The target was a 2Fe-2S ferredoxin from Alphaproteobacteria: MAKITFVNRDGSETVVDARDGLSVMEVAIDNDVDIEAACEGSLACATCHMVVDSDWYDKLDPPSDEEEDMLDLAFGLTRTSRLTCQIRVSGAIDGLRVKLPDE

The starting binder was an antibody Fv, with heavy-chain and light-chain variable domains: VH: QVQLVQSGAEVKKPGASVKVSCKASGYTFTTGLINWVRQATGQGLEWMGWMLIFLGETGYAQKFQGRVTMTRNTSISTAYMELSSLRSEDTAVYYCARREHDKDPDLRRALAVWGQGTTVTVSS VL: QSVLTQPPSVSAAPGQKVTISCSGSSSVVEKNDIYWYQQLPGTAPKLLIYSDSLRHSGIPDRFSGSKSGTSATLGITGLQTGDEADYYCGTVLIINGLVAVFGGGTKLTVL

In silico complex, binder last:
């Protein structure tokens, strides 16, 4: 279980108690966070991109080579950007904050 | 040491095609994008497109859409750029380029590694 | 002409300082990282500056980058005759896909 905060484009927050084993992308979709997720987590697009809070970026497992390469194509890319389909929910991420990228 | 080594100079007639190769070494070839950039004599740098190597996906500059094809052969760590229907204004040096092998996020989109260039001359 | 605008040439004497500007719209310059490249005669471009102001490995600290609003600047102090080159700014845009953009280039002459 982990509490995850999604910061929406209007600055509002969606706070979810997420169960282990889901991806952060799946949690976002299940809670109507406005994420495209066009490839459904298959690493064939960058539309599950979110900006990770700077206090959390270094606490996450590092991205794979494939995630890093796909992030090169992301709109609104930042230094703390991740593909949320690649982040698994566990107690280690309890308190995670992520923000939708600017349009 | 990360290197990009390109094929040799080409002389072509108008209407022909040219295929330039870019052989990579010193890193895992399937990581990252390969970009292609050209430069006519005395002119600036002109971006042509990119290829995401592990998927083989491409994005082409609108100017070259329909005339350029970028491919790769992962078994020999080589990327290719083919330009068809050549015109005299296609006379240029053609470069392949990519990001640093380093995983620094700030370097992600910087073109830190360049091939030596391939001169293509289209003479009428 | 170019989405990124550079002066066509600049000059200064050895030991002096020069700056090279790179300007564009807010959506191009302000919102995106600016890169600087040096191209010595007859060679491929070489990355100098990334992320607006960070020097690439091996670049001496007499090369600097900065950005304010819609203008980015490459500064070169202690000019040497070996700095005589063409200098390009560049950026990456996401406009229905990834697009790389270069300025028109600035020829630096060291007199």
């Amino acid at each position: 279980m982990a509490k995850i905060t999604f910061v929406n484009r209007d600055g509002s927050e969606t706070v979810v108690d997420a169960r282990d084993g889901l991806s952060v992308m799946e949690v976002a979709i299940d809670n109507d966070v406005d994420i495209e997720a066009a490839c459904e987590g298959s690493l064939a697009c960058a539309t599950c991109h979110m900006v990770v809070d700077s206090d959390w970026y270094d606490k996450l497992d590092p991205p794979s080579d494939e995630e890093e390469d796909m992030l090169d194509l992301a709109f609104g890319l930042t230094r703390t950007s991740r593909l949320t389909c690649q982040i698994r929910v566990s107690g280690a991420i309890d308190g995670l904050r992520v923000k939708l990228p600017d349009e | 040491q990360v290197q990009l080594v390109q094929s040799g100079a080409e002389v072509k007639k108008p209407g022909a095609s040219v295929k330039v190769s870019c052989k990579a070494s010193g890193y895992t070839f399937t990581t990252g994008l390969i970009n292609w950039v050209r430069q006519a004599t005395g002119q600036g740098l002109e971006w042509m497109g990119w290829m995401l190597i592990f998927l083989g996906e491409t994005g082409y500059a609108q100017k070259f859409q329909g005339r350029v094809t970028m491919t790769r052969n992962t078994s020999i760590s080589t990327a290719y750029m083919e330009l068809s229907s050549l015109r005299s204004e296609d006379t240029a040096v053609y470069y392949c380029a990519r990001r640093e092998h380093d995983k620094d996020p700030d370097l992600r989109r910087a073109l830190a590694v360049w091939g030596q260039g391939t001169t293509v001359t289209v003479s009428s | 002409q170019s989405v990124l605008t550079q002066p066509p040439s600049v000059s200064a004497a050895p030991g002096q300082k020069v700056t090279i500007s790179c300007s564009g719209s807010s959506s191009v310059v302000e919102k995106n990282d600016i890169y600087w490249y040096q191209q010595l005669p007859g060679t491929a471009p070489k990355l100098l500056i990334y992320s607006d102001s960070l020097r690439h490995s091996g670049i001496p600290d007499r090369f600097s980058g900065s950005k304010s609003g819609t203008s980015a600047t490459l500064g070169i102090t202690g000019l040497q005759t070996g700095d005589e080159a063409d200098y390009y700014c560049g950026t990456v845009l996401i406009i229905n896909g990834l697009v790389a953009v270069f300025g028109g280039g600035t020829k630096l002459t060291v007199l």

The site centred on an acidic target helix carrying D65, E66, E68, D69 and D72. Beside these charges, the target offered hydrophobic L73, F75 and L77, and basic R79. Numbering runs sequentially along each chain and follows no antibody scheme. All structures and outcomes here were computed by a predictive model, so real binding may differ.

Each mutant was built on, and compared with, the best design so far: the incumbent.

## Mutant 1: heavy-chain T30N+D102R

Heavy-chain T30, in CDR-H1, only grazed target D69, while D102, in CDR-H3, had no lasting contact. The pair was predicted to be advantageous and became the incumbent.

Neither new side chain engaged the target steadily. Elsewhere, heavy-chain L55 reached target A44 and heavy-chain K103 hydrogen-bonded to the backbone of target P63, though other contacts lapsed. A more positive binder may suit this acidic surface, but neither swap was tested alone.

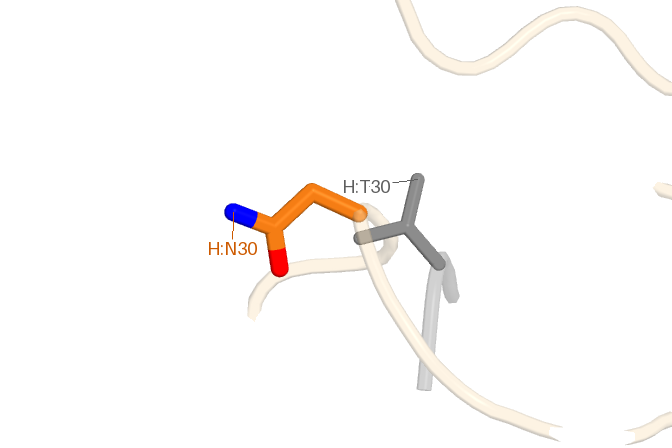
Heavy-chain T30N, with the old side chain gray and the new one orange; target residues, blue in other close-ups, are too distant to appear. Here and below, any dashes link polar atoms that lie close in one sampled model; some don't hold up in repeat predictions, and the text doesn't count them.

## Mutant 2: heavy-chain D106E

In CDR-H3, heavy-chain D106 lay against target R79 and formed a salt bridge with it. Lengthening it was predicted to be tolerated, with no clear change, so the incumbent stayed.

Glutamate made the same contacts, suggesting that either acid can span this gap.

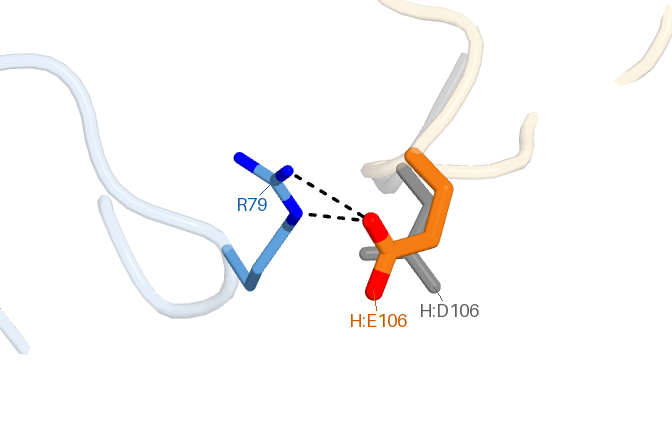
Heavy-chain D106E beside target R79.

## Mutant 3: heavy-chain F54W+R108T

Heavy-chain F54, in CDR-H2, rested on target E66 and M70. From CDR-H3, heavy-chain R108 formed a salt bridge with target E68, touched L77, and hydrogen-bonded to Y57 and the T78 backbone. These swaps were predicted to be severely damaging.

Tryptophan contacted target L43 and E66, but threonine held no steady contact. Losing the arginine's polar network is a likely cause, although the bulkier ring may have contributed.

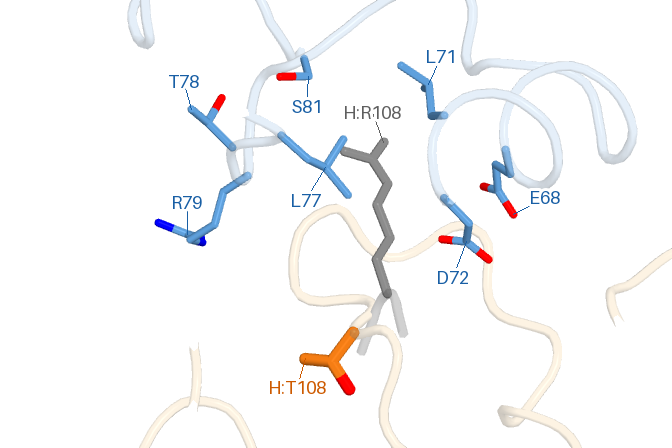
Heavy-chain R108T with target E68, D72, L77, T78 and their neighbours.

## Mutant 4: heavy-chain L55E+P105M

Heavy-chain L55, in CDR-H2, touched target A44, and heavy-chain P105, in CDR-H3, sat against target Y57 and R79. The prediction for this combination was strongly damaging.

Glutamate merely brushed target L43, while methionine kept target R79 but lost Y57. Adding negative charge near an acidic target could be costly, as could removing a proline that restrains the loop.

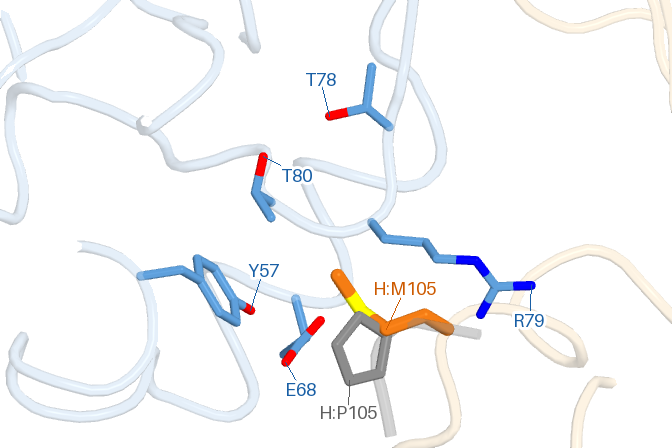
Heavy-chain P105M near target Y57, E68 and R79.

## Mutant 5: heavy-chain L33Y+P105A

Here CDR-H1 gave up heavy-chain L33, which touched target L73, and CDR-H3 gave up the proline against target Y57 and R79. Together, the swaps were predicted to be highly damaging.

Tyrosine contacted target D69, D72 and L73 and hydrogen-bonded to the D69 backbone. Alanine, however, scarcely reached target R79, and heavy-chain R108 lost its hydrogen bonds to target Y57 and T78. A disturbed CDR-H3 may have outweighed the added contacts, or tyrosine itself may have fitted poorly.

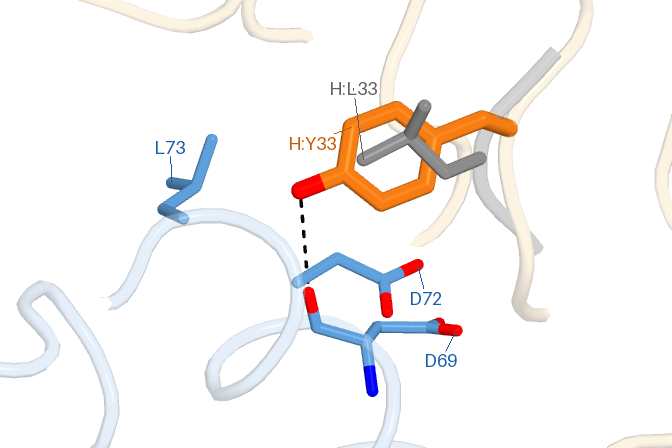
Heavy-chain L33Y facing target D69, D72 and L73.

## Mutant 6: light-chain I94M

Light-chain I94, in CDR-L3, lay against target A74 and F75. Methionine was predicted to be advantageous, and the swap was carried forward.

It contacted only target F75, while heavy-chain L52 gained contact with target M70. The contacts do not fully explain the benefit, but a flexible, unbranched side chain may settle more comfortably against the aromatic ring.

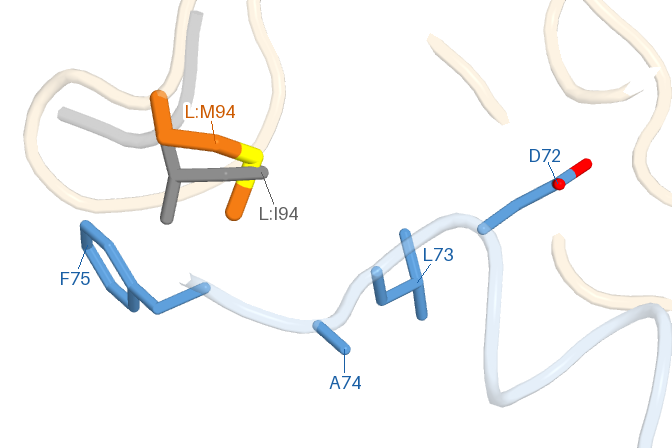
Light-chain I94M alongside target D72, L73, A74 and F75.

## Mutant 7: heavy-chain F54R + light-chain M94F

In this incumbent, heavy-chain F54 touched target L43 and E66, and light-chain M94 touched target F75. Replacing both was predicted to be damaging.

Both new residues kept those partners, and arginine added a hydrogen bond to the target L43 backbone. Heavy-chain L52 lost target M70. With so much preserved, the cause is unclear, though a poorer fit at either position is possible.

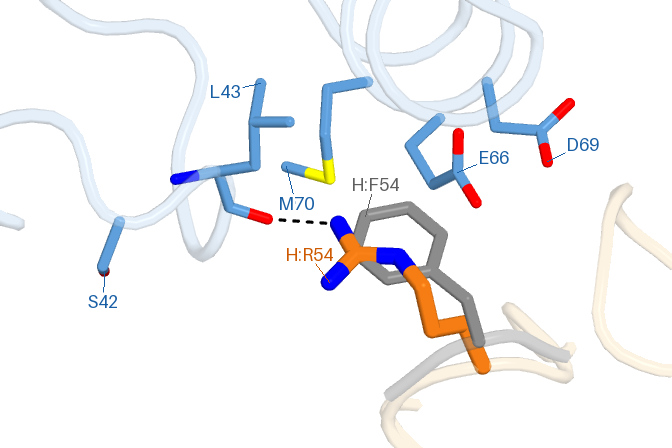
Heavy-chain F54R among target S42, L43, E66, D69 and M70.

## Mutant 8: heavy-chain K103T+P105K

Heavy-chain K103, in CDR-H3, formed a salt bridge with target D65, touched E68 and hydrogen-bonded to the P63 backbone. Heavy-chain P105 met target Y57 and R79. This effective relocation of a lysine was predicted to be damaging.

Threonine had no stable partner, and the new lysine touched only target R79, itself positive. Net charge was unchanged, which suggests that charge placement, the proline, or both mattered.

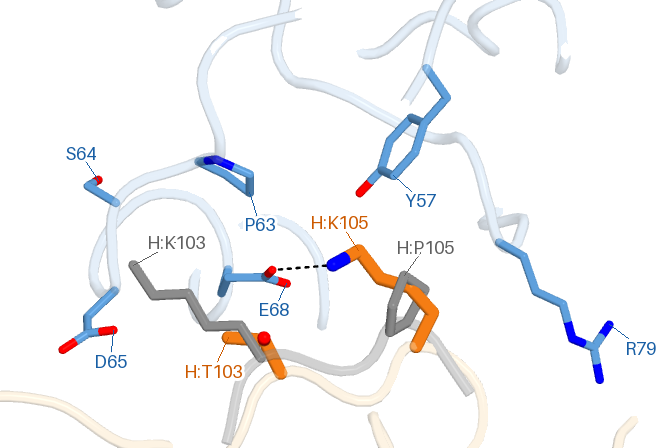
Heavy-chain K103T+P105K with target Y57, P63, D65, E68 and R79.

## Mutant 9: heavy-chain P105E+D106Q

These CDR-H3 neighbours shared target R79: the proline leaned on it and on target Y57, while the aspartate supplied a salt bridge. Changing them was predicted to be very damaging.

Glutamate hydrogen-bonded to target Y57 but sat near the like charge of E68. Glutamine hydrogen-bonded to target R79 without pairing its charge, and heavy-chain K103 lost its bridge to target D65. The new bonds probably could not offset the poorer electrostatics.

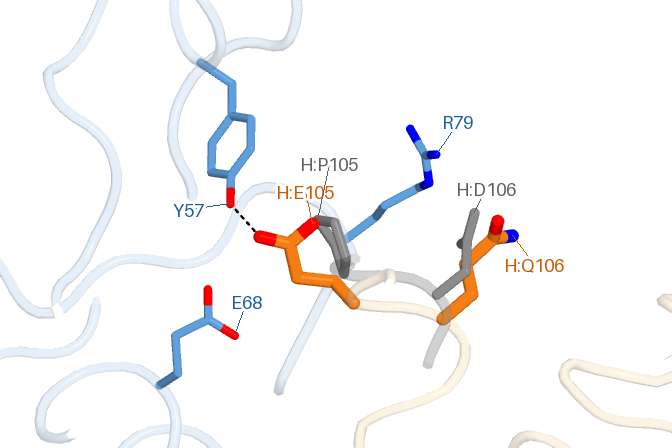
Heavy-chain P105E+D106Q beside target Y57, E68 and R79.

## Mutant 10: heavy-chain L52I

Heavy-chain L52, in CDR-H2, contacted target D69 and M70. Its isomer was predicted to be tolerated but essentially neutral, leaving the incumbent in place.

Isoleucine kept the same partners while some CDR-H3 contacts rearranged. The exact branching here seemed to matter little.

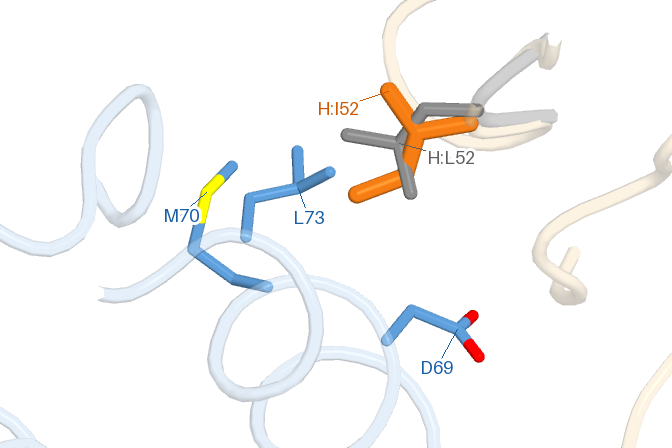
Heavy-chain L52I next to target D69, M70 and L73.

## Mutant 11: heavy-chain G32N+R108L

The backbone of heavy-chain G32, in CDR-H1, hydrogen-bonded to target D69, and heavy-chain R108 engaged target Y57, E68, L77 and T78. A damaging effect was predicted.

Asparagine preserved the backbone bond. Leucine lay along target L77, T78 and R79, but its side chain offers neither charge nor hydrogen bonds. That loss is a plausible explanation, though replacing glycine may also have strained CDR-H1.

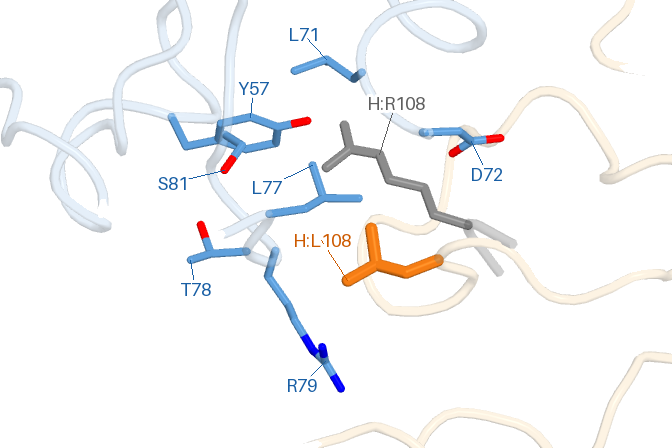
Heavy-chain R108L with target Y57, L77, T78, R79 and nearby residues.

## Mutant 12: heavy-chain L33D

Heavy-chain L33 made a hydrophobic contact with target L73. On its own, this swap was predicted to be severely damaging.

The complex could no longer be modelled with confidence, so no new contacts can be assigned. Aspartate presumably gave up the hydrophobic contact while bringing negative charge close to target D72.

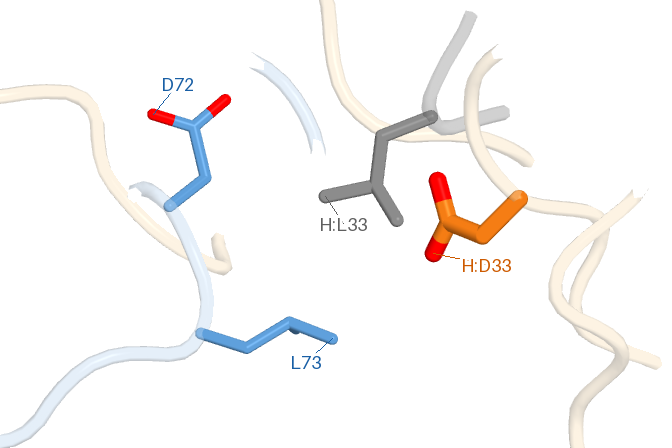
Heavy-chain L33D shown with target D72 and L73.

## Mutant 13: heavy-chain T31E+R108Y

Heavy-chain T31, in CDR-H1, rested against target D65 and E66, while heavy-chain R108 linked target Y57, E68, L77 and T78. The combination came out as damaging in the prediction.

Glutamate sat close to acidic target D65 and E66. Tyrosine touched target E68, L71 and L77 without reproducing the arginine's polar bonds. Repulsion and lost bonding may both have counted.

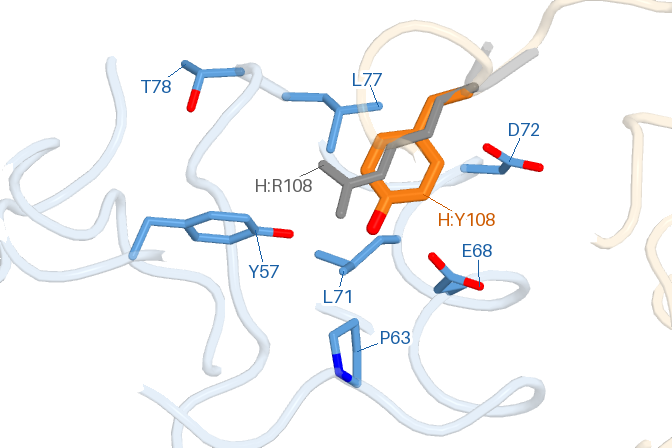
Heavy-chain R108Y amid target residues including Y57, E68, L71 and L77.

## Mutant 14: light-chain L98P

From CDR-L3, light-chain L98 reached target L73. Proline here was predicted to be damaging.

That contact survived, but heavy-chain L52 lost target M70 and heavy-chain F54 lost target L43. Proline's constrained backbone may have reshaped the loop and subtly altered how the Fv sat.

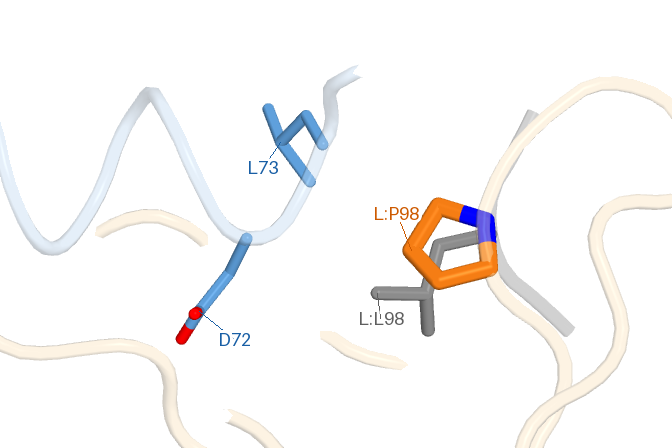
Light-chain L98P near target D72 and L73.

## Mutant 15: heavy-chain A112G + light-chain A100R

Neither heavy-chain A112, in CDR-H3, nor light-chain A100, in CDR-L3, touched the target consistently. The swaps were predicted to be advantageous, and both entered the incumbent.

The new residues also lacked steady contacts. Heavy-chain R108 gained a hydrogen bond to the target S81 backbone, while heavy-chain R99 lost a salt bridge to target D72. The benefit was probably indirect, through loop adjustment or added positive charge, and cannot be assigned to either swap.

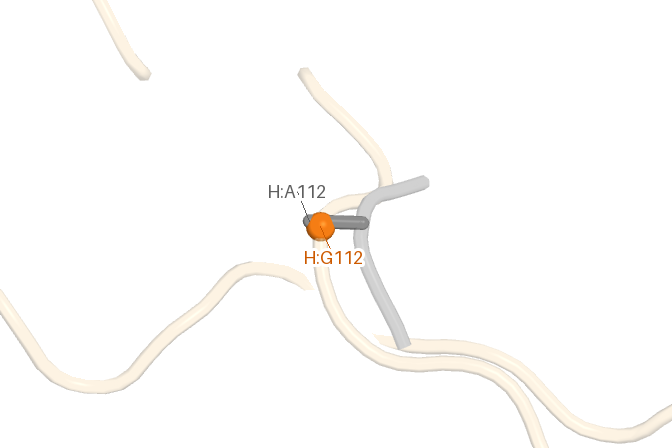
Heavy-chain A112G, with no target residue near enough to draw.

## Mutant 16: heavy-chain W50V

Heavy-chain W50, in CDR-H2, pressed against target L73. Shrinking it was predicted to be strongly damaging, and the incumbent stood.

Valine hardly reached target L73 and the binder shifted, with CDR-H1 losing contacts to target D65 and E66 and its backbone bond to D69. The large ring probably helped position the surrounding interface.

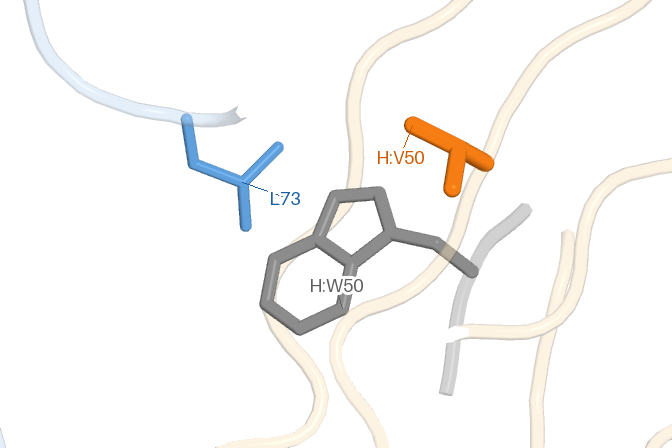
Heavy-chain W50V opposite target L73.

## What the predictions favor

The best design overall was mutant 15: VH: QVQLVQSGAEVKKPGASVKVSCKASGYTFNTGLINWVRQATGQGLEWMGWMLIFLGETGYAQKFQGRVTMTRNTSISTAYMELSSLRSEDTAVYYCARREHRKDPDLRRALGVWGQGTTVTVSS VL: QSVLTQPPSVSAAPGQKVTISCSGSSSVVEKNDIYWYQQLPGTAPKLLIYSDSLRHSGIPDRFSGSKSGTSATLGITGLQTGDEADYYCGTVLMINGLVRVFGGGTKLTVL

It carried heavy-chain T30N+D102R+A112G and light-chain I94M+A100R. Together these were predicted to be highly advantageous over the start, and the interface was modelled confidently.

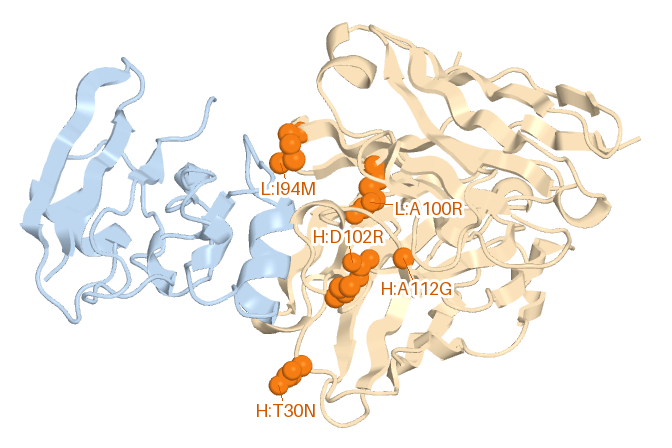
The final complex, with the target pale blue, the binder pale orange and side chains that differ from the start as orange spheres.

Against this target, the predictions favor long, basic side chains along the acidic helix. Heavy-chain K103 paired with target D65, heavy-chain R108 tied target E68 to Y57 and the backbone of T78, R79 and S81, and heavy-chain R109 bonded to the target backbone at D72 and A74. Target R79 suited an acid at heavy-chain 106, either aspartate or glutamate, with proline beside it. Heavy-chain K103, P105 and R108 were only changed in paired swaps, so their individual importance remains an inference.

They also favor hydrophobic cover: heavy-chain L33 and a bulky W50, with light-chain L98, around target L73; light-chain M94 on target F75; and leucine or isoleucine at heavy-chain 52. Extra positive charge outside the direct contacts may help.

The changes to avoid are new acids facing the target's acidic helix, smaller or charged residues around target L73, and trading the polar bonds of CDR-H3 for simple packing.